The target was a response regulatory domain-containing protein.

Target sequence: MASKIVLVDDDDKIAELSGQSLISKGYDVTIFTEPALAIEFILTHSDVDIIITDNIMPGINGQELIEKCYEERPDLKFILATGDDSSGIEISQYNNSVVIVPKPFKRKDLIDAIEAFK

Starting minibinder sequence: MSFAEKFVEKLNKRLDNYYLDVDEDDGIYDFIIRLPSNLSNWVYVYKDPEGIISVLGVGPKKQEESKDIDEIIDKTVELLKQ

In silico complex, binder last:
């Protein structure tokens, strides 16, 4: 059974490019530009395995999204896409369930991070 | 001539020195371009199999989409020098 991926980025173009590039590679990806809707979907769909989220987003940021989802589903794996402001990001509490991918990233960078969760 | 070779050929006419990280798979191309003078001011270029090319830079509304490689090169250089 293929892993179900949720991709979250409030920038419509980045979300579209990242999501479609993974879909074209055969991944099962559901794309959200609103973190609150993504969280609702994740917590109501037990078949979701991997969350790819941007860090800086209005309202609920990526670290808050991870915290909320991990609290309910500690089996989830997260890829946190972050820019130059990654200092102060605490991920040790998530037991290696969070991987940081620095921006800018290519399709291969996301695929490598997904594959690292084996 | 591949799209990557054509893109590099045109970029070389506009820039003397830059870093390029390129990947190609399934007719999709990803480029990350940076100038040595400002590594945090990257430009990302994505070309899909239908020939639509997207350029994204650092900052809000720093983007363009076109099938015309010359328009994309112009925007890439503009964003690298911002």
């Amino acid at each position: 059974m293929a892993s179900k991926i949720v991709l979250v980025d409030d920038d419509d173009k980045i979300a579209e490019l990242s999501g479609q590039s993974l879909i074209s590679k055969g991944y099962d990806v559901t794309i959200f530009t609103e973190p609150a809707l993504a969280i609702e979907f994740i917590l109501t769909h037990s078949d979701v395995d991997i969350i790819i989220t941007d860090n800086i987003m209005p309202g609920i940021n990526g670290q808050e999204l991870i915290e909320k989802c991990y609290e309910e589903r500690p089996d989830l794996k997260f890829i946190l896409a972050t820019g130059d402001d990654s200092s102060g990001i605490e991920i040790s509490q998530y037991n290696n369930s969070v991987v940081i991918v620095p921006k800018p990233f290519k399709r291969k960078d996301l695929i490598d991070a997904i594959e690292a969760f084996k | 001539m591949s799209f990557a070779e054509k893109f590099v050929e045109k970029l070389n006419k506009r820039l003397d020195n830059y870093y390029l990280d390129v990947d190609e798979d399934d007719g999709i191309y990803d480029f990350i371009i940076r100038l040595p003078s400002n590594l945090s001011n990257w430009v990302y270029v994505y070309k899909d199999p239908e020939g639509i090319i997207s350029v994204l830079g650092v900052g809000p509304k720093k983007q363009e989409e076109s099938k015309d490689i010359d328009e994309i090169i112009d925007k890439t250089v503009e964003l690298l020098k911002q």

All structures and effects described here were predicted by computation, and none rests on measurement.

## Variant 1: p.Val22Lys

The binder's Val22, in strand 1, only grazed target Lys106. In simulations of the complex, the p.Val22Lys variant was predicted to bind about as favorably as its parent, the starting design.

Lys22 remained just as marginal, but the binder shifted on the target. Binder Glu24 gained a salt bridge and Asp26 a backbone hydrogen bond, both with target Arg107, while binder Ile28 came to rest on target Leu17. In exchange, binder Asp25 and Asp26 lost their salt bridges to target Lys25, and binder Asp30 no longer lay against target Lys106. These gains and losses may have cancelled. The substitution was not retained.

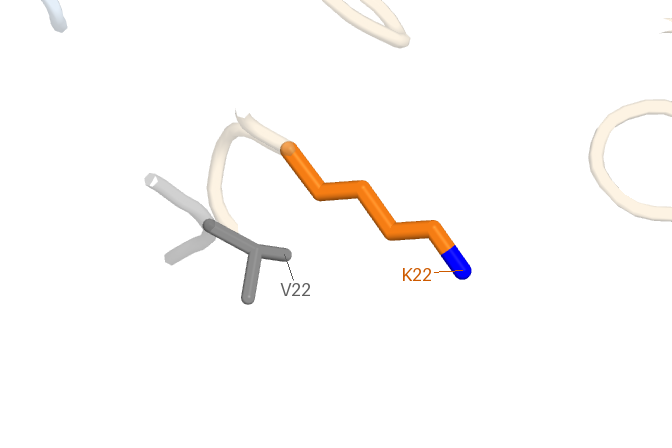
Close-up of p.Val22Lys, with the old side chain gray and the new one orange; target residues, blue in other close-ups, are too distant to be drawn. In every panel, a dashed line is a polar contact in that particular model; the text counts only contacts that most of the models share.

## Variant 2: p.Asp21Glu, p.Trp42Glu, p.Ser54Glu

Glutamate replaced three binder residues: Asp21 in strand 1, which formed a salt bridge with target Lys106; Trp42 in a loop, which rested on target Pro104; and Ser54 in strand 4, which contacted target Leu17. This variant was expected to bind far more weakly than the parent.

No reliable arrangement of the complex emerged. Placing carboxylates against nonpolar proline and leucine side chains was probably costly, although the individual effects could not be separated. The parent was kept.

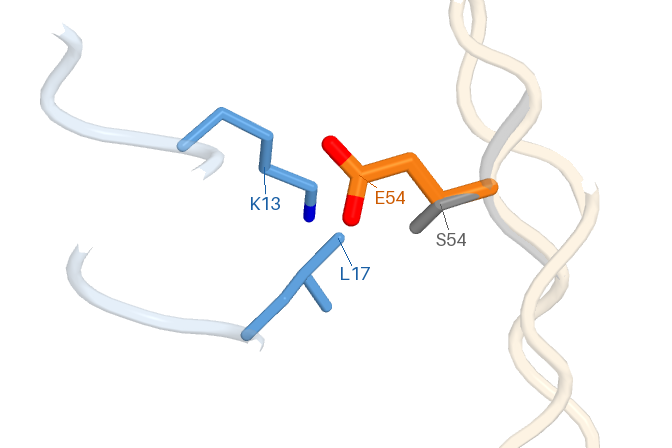
The p.Ser54Glu substitution, overlaid on the parent's pose, with target Lys13 and Leu17.

## Variant 3: p.Asp21Gln, p.Ile28Tyr, p.Asp30Leu

These substitutions altered binder Asp21, the partner of target Lys106, and two residues of strand 2. Ile28 lightly touched target Ser24 and Arg107, while Asp30 lay against target Lys106 and hydrogen-bonded to the backbone of Arg107. Carrying all three, the binder was predicted to bind worse than the parent.

Its position on the target was uncertain. Removing acidic groups beside a basic stretch of the target was a plausible cause, though the bulkier Tyr28 may also have contributed. The set was discarded.

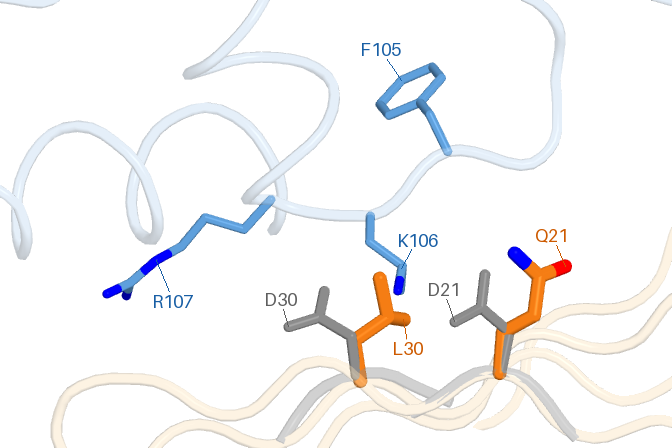
The p.Asp30Leu and p.Asp21Gln substitutions, overlaid on the parent's pose, with target Phe105, Lys106 and Arg107.

## Variant 4: p.Asp25Glu, p.Arg34Met, p.Gln63Arg

Binder Asp25, in strand 1, formed a salt bridge with target Lys25. Binder Arg34 in strand 2 and Gln63 in strand 5 made only glancing contact with target Pro104 and Lys13, respectively. Applied to the parent, the three substitutions disfavored predicted binding.

The new contacts could not be assigned with confidence. Arg63 may have been repelled by target Lys13, or the longer Glu25 may have fitted its site less well. None of the substitutions was carried forward.

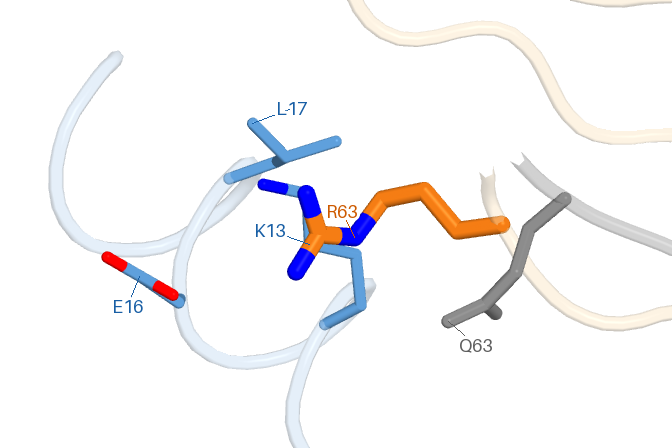
The p.Gln63Arg substitution, overlaid on the parent's pose, with target Lys13, Glu16 and Leu17.

## Variant 5: p.Asp21Glu, p.Ile28Gln, p.Tyr44Phe

Binder Asp21 and the strand 3 residue Tyr44 both lay against target Lys106, while binder Ile28 sat at the fringe, near target Ser24 and Arg107. In simulations, the variant with all three replaced was computed to bind far less favorably than the parent.

No dependable binding mode was found, although two of the substitutions were conservative. The site around target Lys106 may be sensitive to the length of the acid or to loss of the tyrosine hydroxyl. Variant 2 also contained p.Asp21Glu, but neither variant isolated it. The parent remained unchanged.

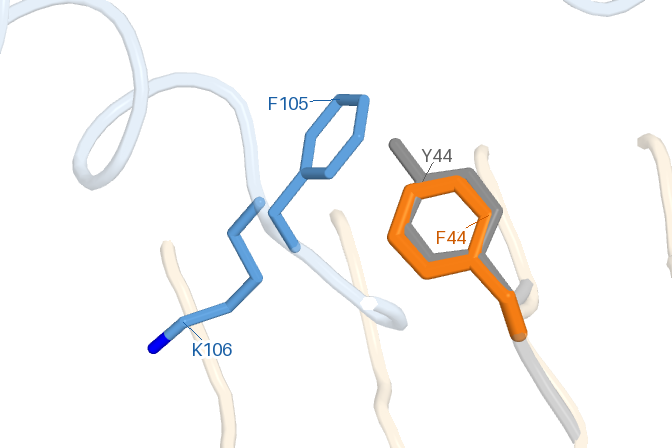
The p.Tyr44Phe substitution, overlaid on the parent's pose, with target Phe105 and Lys106.

## Variant 6: p.Asp26Gln, p.Arg34Val, p.Trp42Val

The binder's loop residue Asp26 formed salt bridges with target Lys25 and Arg107. Binder Trp42 covered target Pro104, which binder Arg34 only brushed. With these three substituted, much weaker binding was expected than for the parent.

The complex could not be modelled reliably. Neutralizing Asp26 and shrinking Trp42 could each have removed a useful interaction, one electrostatic and the other nonpolar. The variant was set aside.

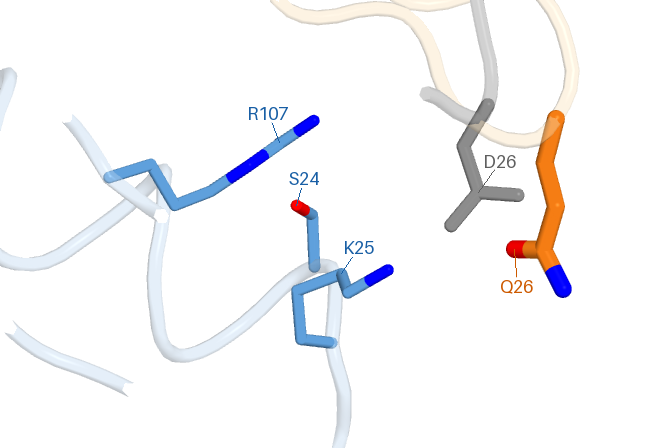
The p.Asp26Gln substitution with target Ser24, Lys25 and Arg107.

## Variant 7: p.Asp23Lys

Binder Asp23, in strand 1, lay against target Lys106 and Lys108. Carrying p.Asp23Lys, the binder was predicted to bind far worse than the parent.

The variant had no well-defined placement. Reversing the charge beside these lysines probably turned attraction into repulsion, suggesting that an acid can matter even without a distinct salt bridge. Asp23 was kept.

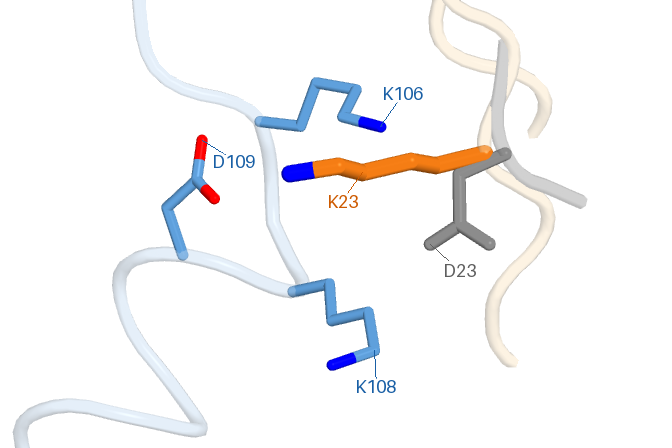
The p.Asp23Lys substitution, overlaid on the parent's pose, with target Lys106, Lys108 and Asp109.

## Variant 8: p.Asp25Trp

Tryptophan replaced binder Asp25, a salt-bridge partner of target Lys25. Applied to the parent, p.Asp25Trp strongly disfavored computed binding.

The contacts of Trp25 were uncertain. A bulky, neutral indole cannot form the salt bridge and may have crowded the site. Variant 4, in which glutamate preserved the charge, was consistent with a preference for the short aspartate, though other substitutions accompanied it. Asp25 was retained.

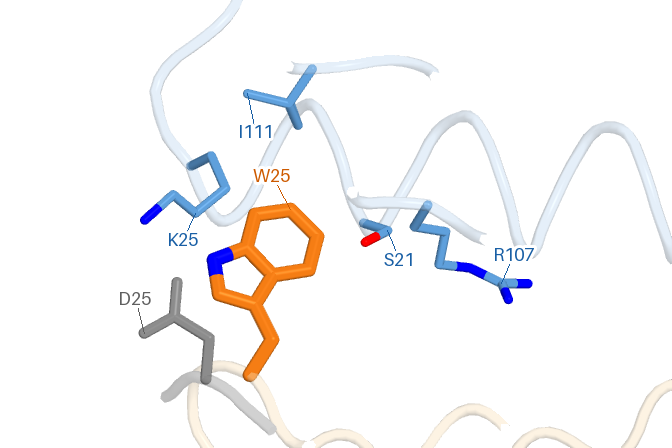
The p.Asp25Trp substitution with target Ser21, Lys25, Arg107 and Ile111.

## Variant 9: p.Trp42Asn

Binder Trp42, which rested on target Pro104, was here replaced on its own. In simulations of the complex, the p.Trp42Asn variant was predicted to bind far less favorably than the parent.

No trustworthy complex resulted. Aromatic faces pack well against proline rings, and a small polar amide probably could not supply that surface. Loss of the indole could likewise have contributed in variants 2 and 6. The tryptophan stayed.

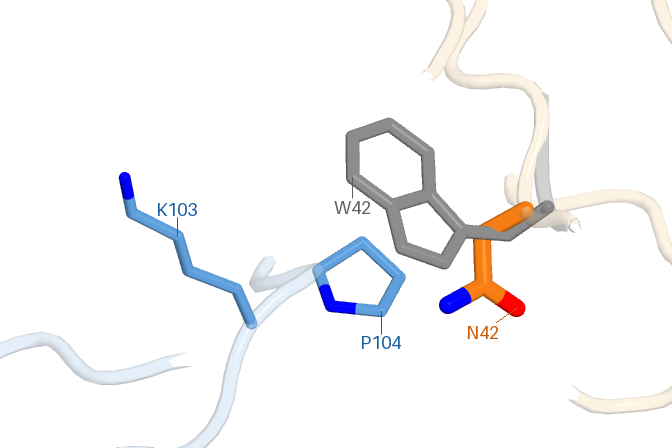
The p.Trp42Asn substitution, overlaid on the parent's pose, with target Lys103 and Pro104.

## Variant 10: p.Ser54Tyr

Binder Ser54, in strand 4, presented a small polar side chain to Leu17 on a target helix. The p.Ser54Tyr variant was expected to bind more tightly than the parent.

Tyr54 kept the contact with Leu17, and binder Ile28 now packed against target Arg107. The aromatic ring probably covered the leucine more fully than serine had, offering a nonpolar face that the glutamate of variant 2 lacked. This variant became the parent.

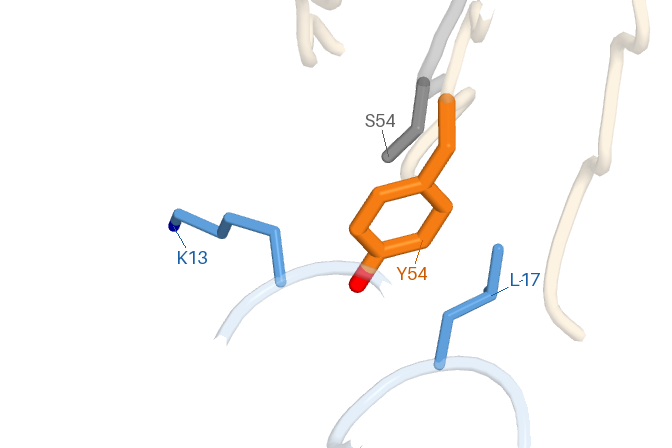
The p.Ser54Tyr substitution with target Lys13 and Leu17.

## Variant 11: p.Val22Tyr, p.Asp30Trp, p.Glu65Tyr

Aromatic side chains replaced three binder residues: Val22, at the edge of target Lys106; Asp30, which engaged Lys106 and the backbone of target Arg107; and Glu65 in strand 5, which formed a salt bridge with target Lys13. Carrying these substitutions, the binder was predicted to bind worse than the parent.

Its binding mode was unresolved. The loss of acids facing basic target residues was a possible cause, as was the bulk of Trp30. The set was not adopted.

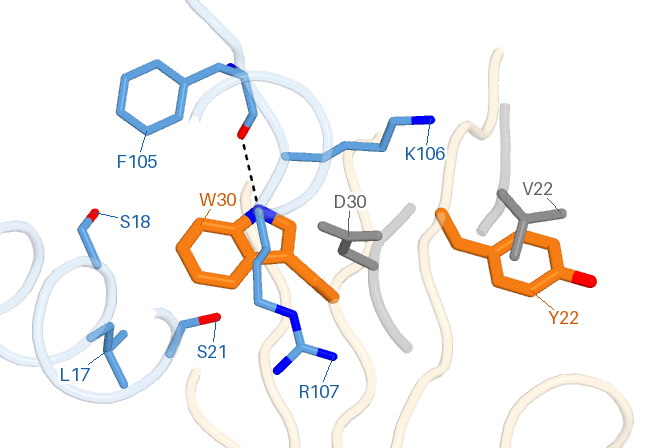
The p.Asp30Trp and p.Val22Tyr substitutions with target Leu17, Ser18, Ser21, Phe105, Lys106 and Arg107.

## Variant 12: p.Ile32Glu

In the parent, binder Ile32 of strand 2 packed against target Pro104 and Lys106. Applied to that design, p.Ile32Glu strongly disfavored predicted binding.

Glu32 could not be placed reliably. Despite the nearby positive charge, this position probably faced nonpolar atoms of the proline ring and the lysine's hydrocarbon stem, where a carboxylate would be costly to bury. Ile32 was kept.

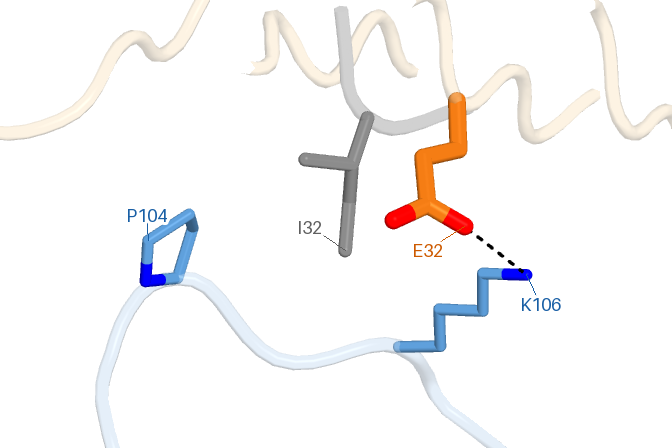
The p.Ile32Glu substitution with target Pro104 and Lys106.

## Variant 13: p.Asp30Glu

This substitution added a methylene group to binder Asp30, which contacted target Lys106 and hydrogen-bonded to the backbone of target Arg107. In simulations, the p.Asp30Glu variant was predicted to bind more favorably than the parent.

Glu30 made the same interactions, while binder Ile28 lost its packing against Arg107, so the contacts alone did not explain the gain. The longer side chain may have reached the backbone with better geometry while keeping the carboxylate that leucine and tryptophan lacked. The variant, carrying Glu30 and Tyr54, became the parent.

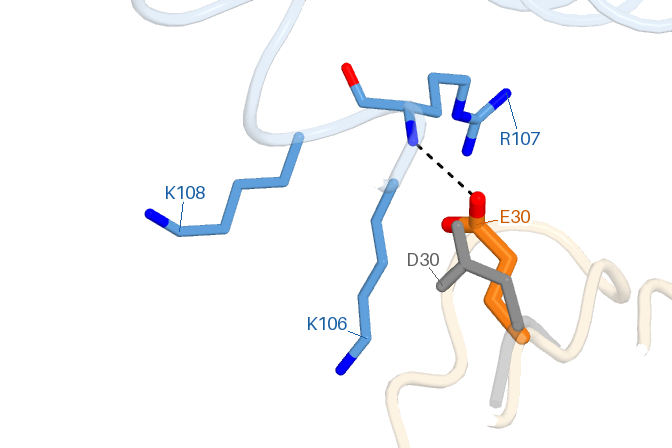
The p.Asp30Glu substitution with target Lys106, Arg107 and Lys108.

## Variant 14: p.Leu56Ile, p.Gln63Ser, p.Glu64Tyr

In this parent, binder Leu56 of strand 4 rested on target Ile14. In strand 5, Gln63 only skimmed target Asp11, Lys13 and Ile14, and Glu64 had no consistent contact. The triple variant was expected to bind more tightly than the parent.

Ile56 stayed on Ile14, Ser63 hydrogen-bonded to Asp11 and packed against Lys13, and Tyr64 just reached Lys13. Binder Glu65 lost its salt bridge to that lysine. The new hydrogen bond may have outweighed this loss, but no single substitution could be credited. All three were carried forward into the new parent.

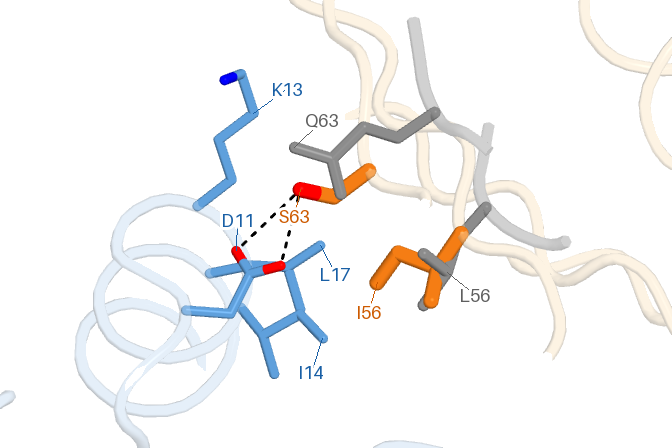
The p.Gln63Ser and p.Leu56Ile substitutions with target Asp11, Lys13, Ile14 and Leu17.

## Variant 15: p.Asp23Ile

Binder Asp23, still lying against target Lys106, was exchanged for a nonpolar residue. Carrying p.Asp23Ile, the binder was computed to bind far worse than the parent.

Ile23 made only slight contact with Lys106. Together with variant 7, this suggested that avoiding repulsion was not enough and that the negative charge itself contributed. The substitution was rejected.

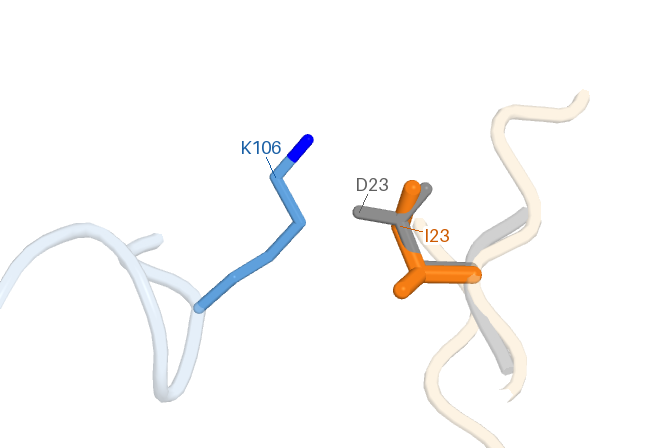
The p.Asp23Ile substitution with target Lys106.

## Variant 16: p.Val22Phe

Phenylalanine replaced binder Val22, which remained peripheral to target Lys106. Applied to the parent, p.Val22Phe was roughly neutral for predicted binding.

Phe22 likewise only grazed Lys106. Since lysine had also made little difference here, this side chain probably contributed little to the interface. The parent kept Val22.

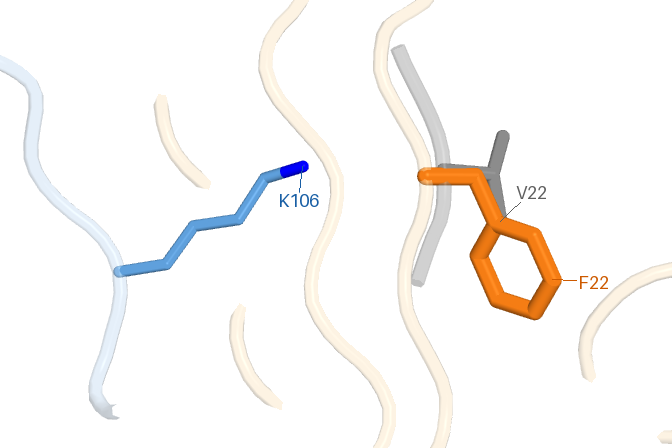
The p.Val22Phe substitution with target Lys106.

## Variant 17: p.Ile56Tyr

Binder Ile56 packed against target Ile14. In simulations of the complex, the p.Ile56Tyr variant was computed to bind less favorably than the parent.

Tyr56 still contacted Ile14, and binder Glu65 regained its salt bridge with target Lys13, but binder Ser63 no longer packed against that lysine. The larger ring may have disturbed the fit to the target helix in a way that leucine and isoleucine did not. Ile56 was retained.

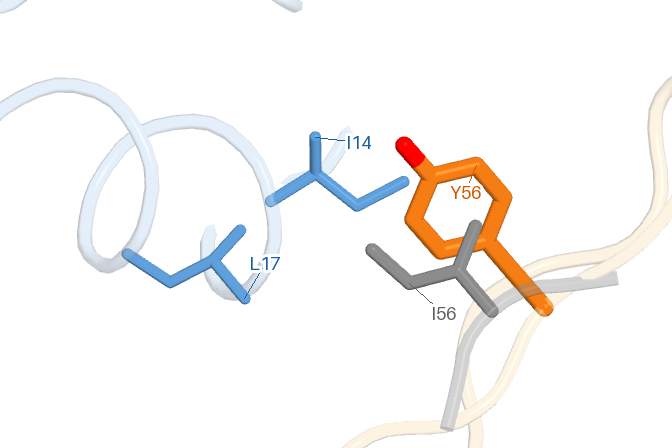
The p.Ile56Tyr substitution with target Ile14 and Leu17.

## Final design and target preferences

The best design overall was variant 14, which carried p.Asp30Glu, p.Ser54Tyr, p.Leu56Ile, p.Gln63Ser and p.Glu64Tyr. It was predicted to bind far better than the starting design, and its interface was modelled with confidence.

Final sequence: MSFAEKFVEKLNKRLDNYYLDVDEDDGIYEFIIRLPSNLSNWVYVYKDPEGIIYVIGVGPKKSYESKDIDEIIDKTVELLKQ

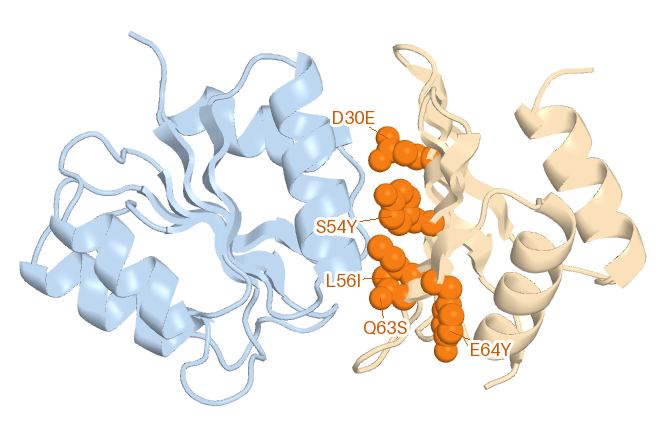
The whole final complex, with the target pale blue, the binder pale orange and the side chains that differ from the start as orange spheres.

The predictions favored an acidic binder surface opposite the target's Lys25, Lys106 and Arg107. Binder Asp21 formed a salt bridge with Lys106 and Asp23 lay against it, Asp25 and Asp26 paired with Lys25 and Arg107, and Glu30 hydrogen-bonded to the Arg107 backbone. Single substitutions supported aspartate at positions 23 and 25 and glutamate at 30. The evidence for Asp21 and Asp26 came only from contacts and combined substitutions.

Against the target's nonpolar residues, the predictions favored hydrophobic side chains of suitable size: binder Ile32 and Trp42 on target Pro104, an aromatic Tyr54 on target Leu17, and an aliphatic residue such as Ile56 on target Ile14. Binder Tyr44 on target Lys106 and binder Tyr46 on target Leu17 and Ser21 completed this surface, although neither was varied alone. A small hydrogen-bonding residue at binder position 63, facing target Asp11, belonged to a favorable combination, whereas position 22 appeared tolerant.

The predictions argued against neutralizing or reversing the acidic cluster, placing a charge at binder position 32, shrinking Trp42, or introducing a bulky ring at position 56.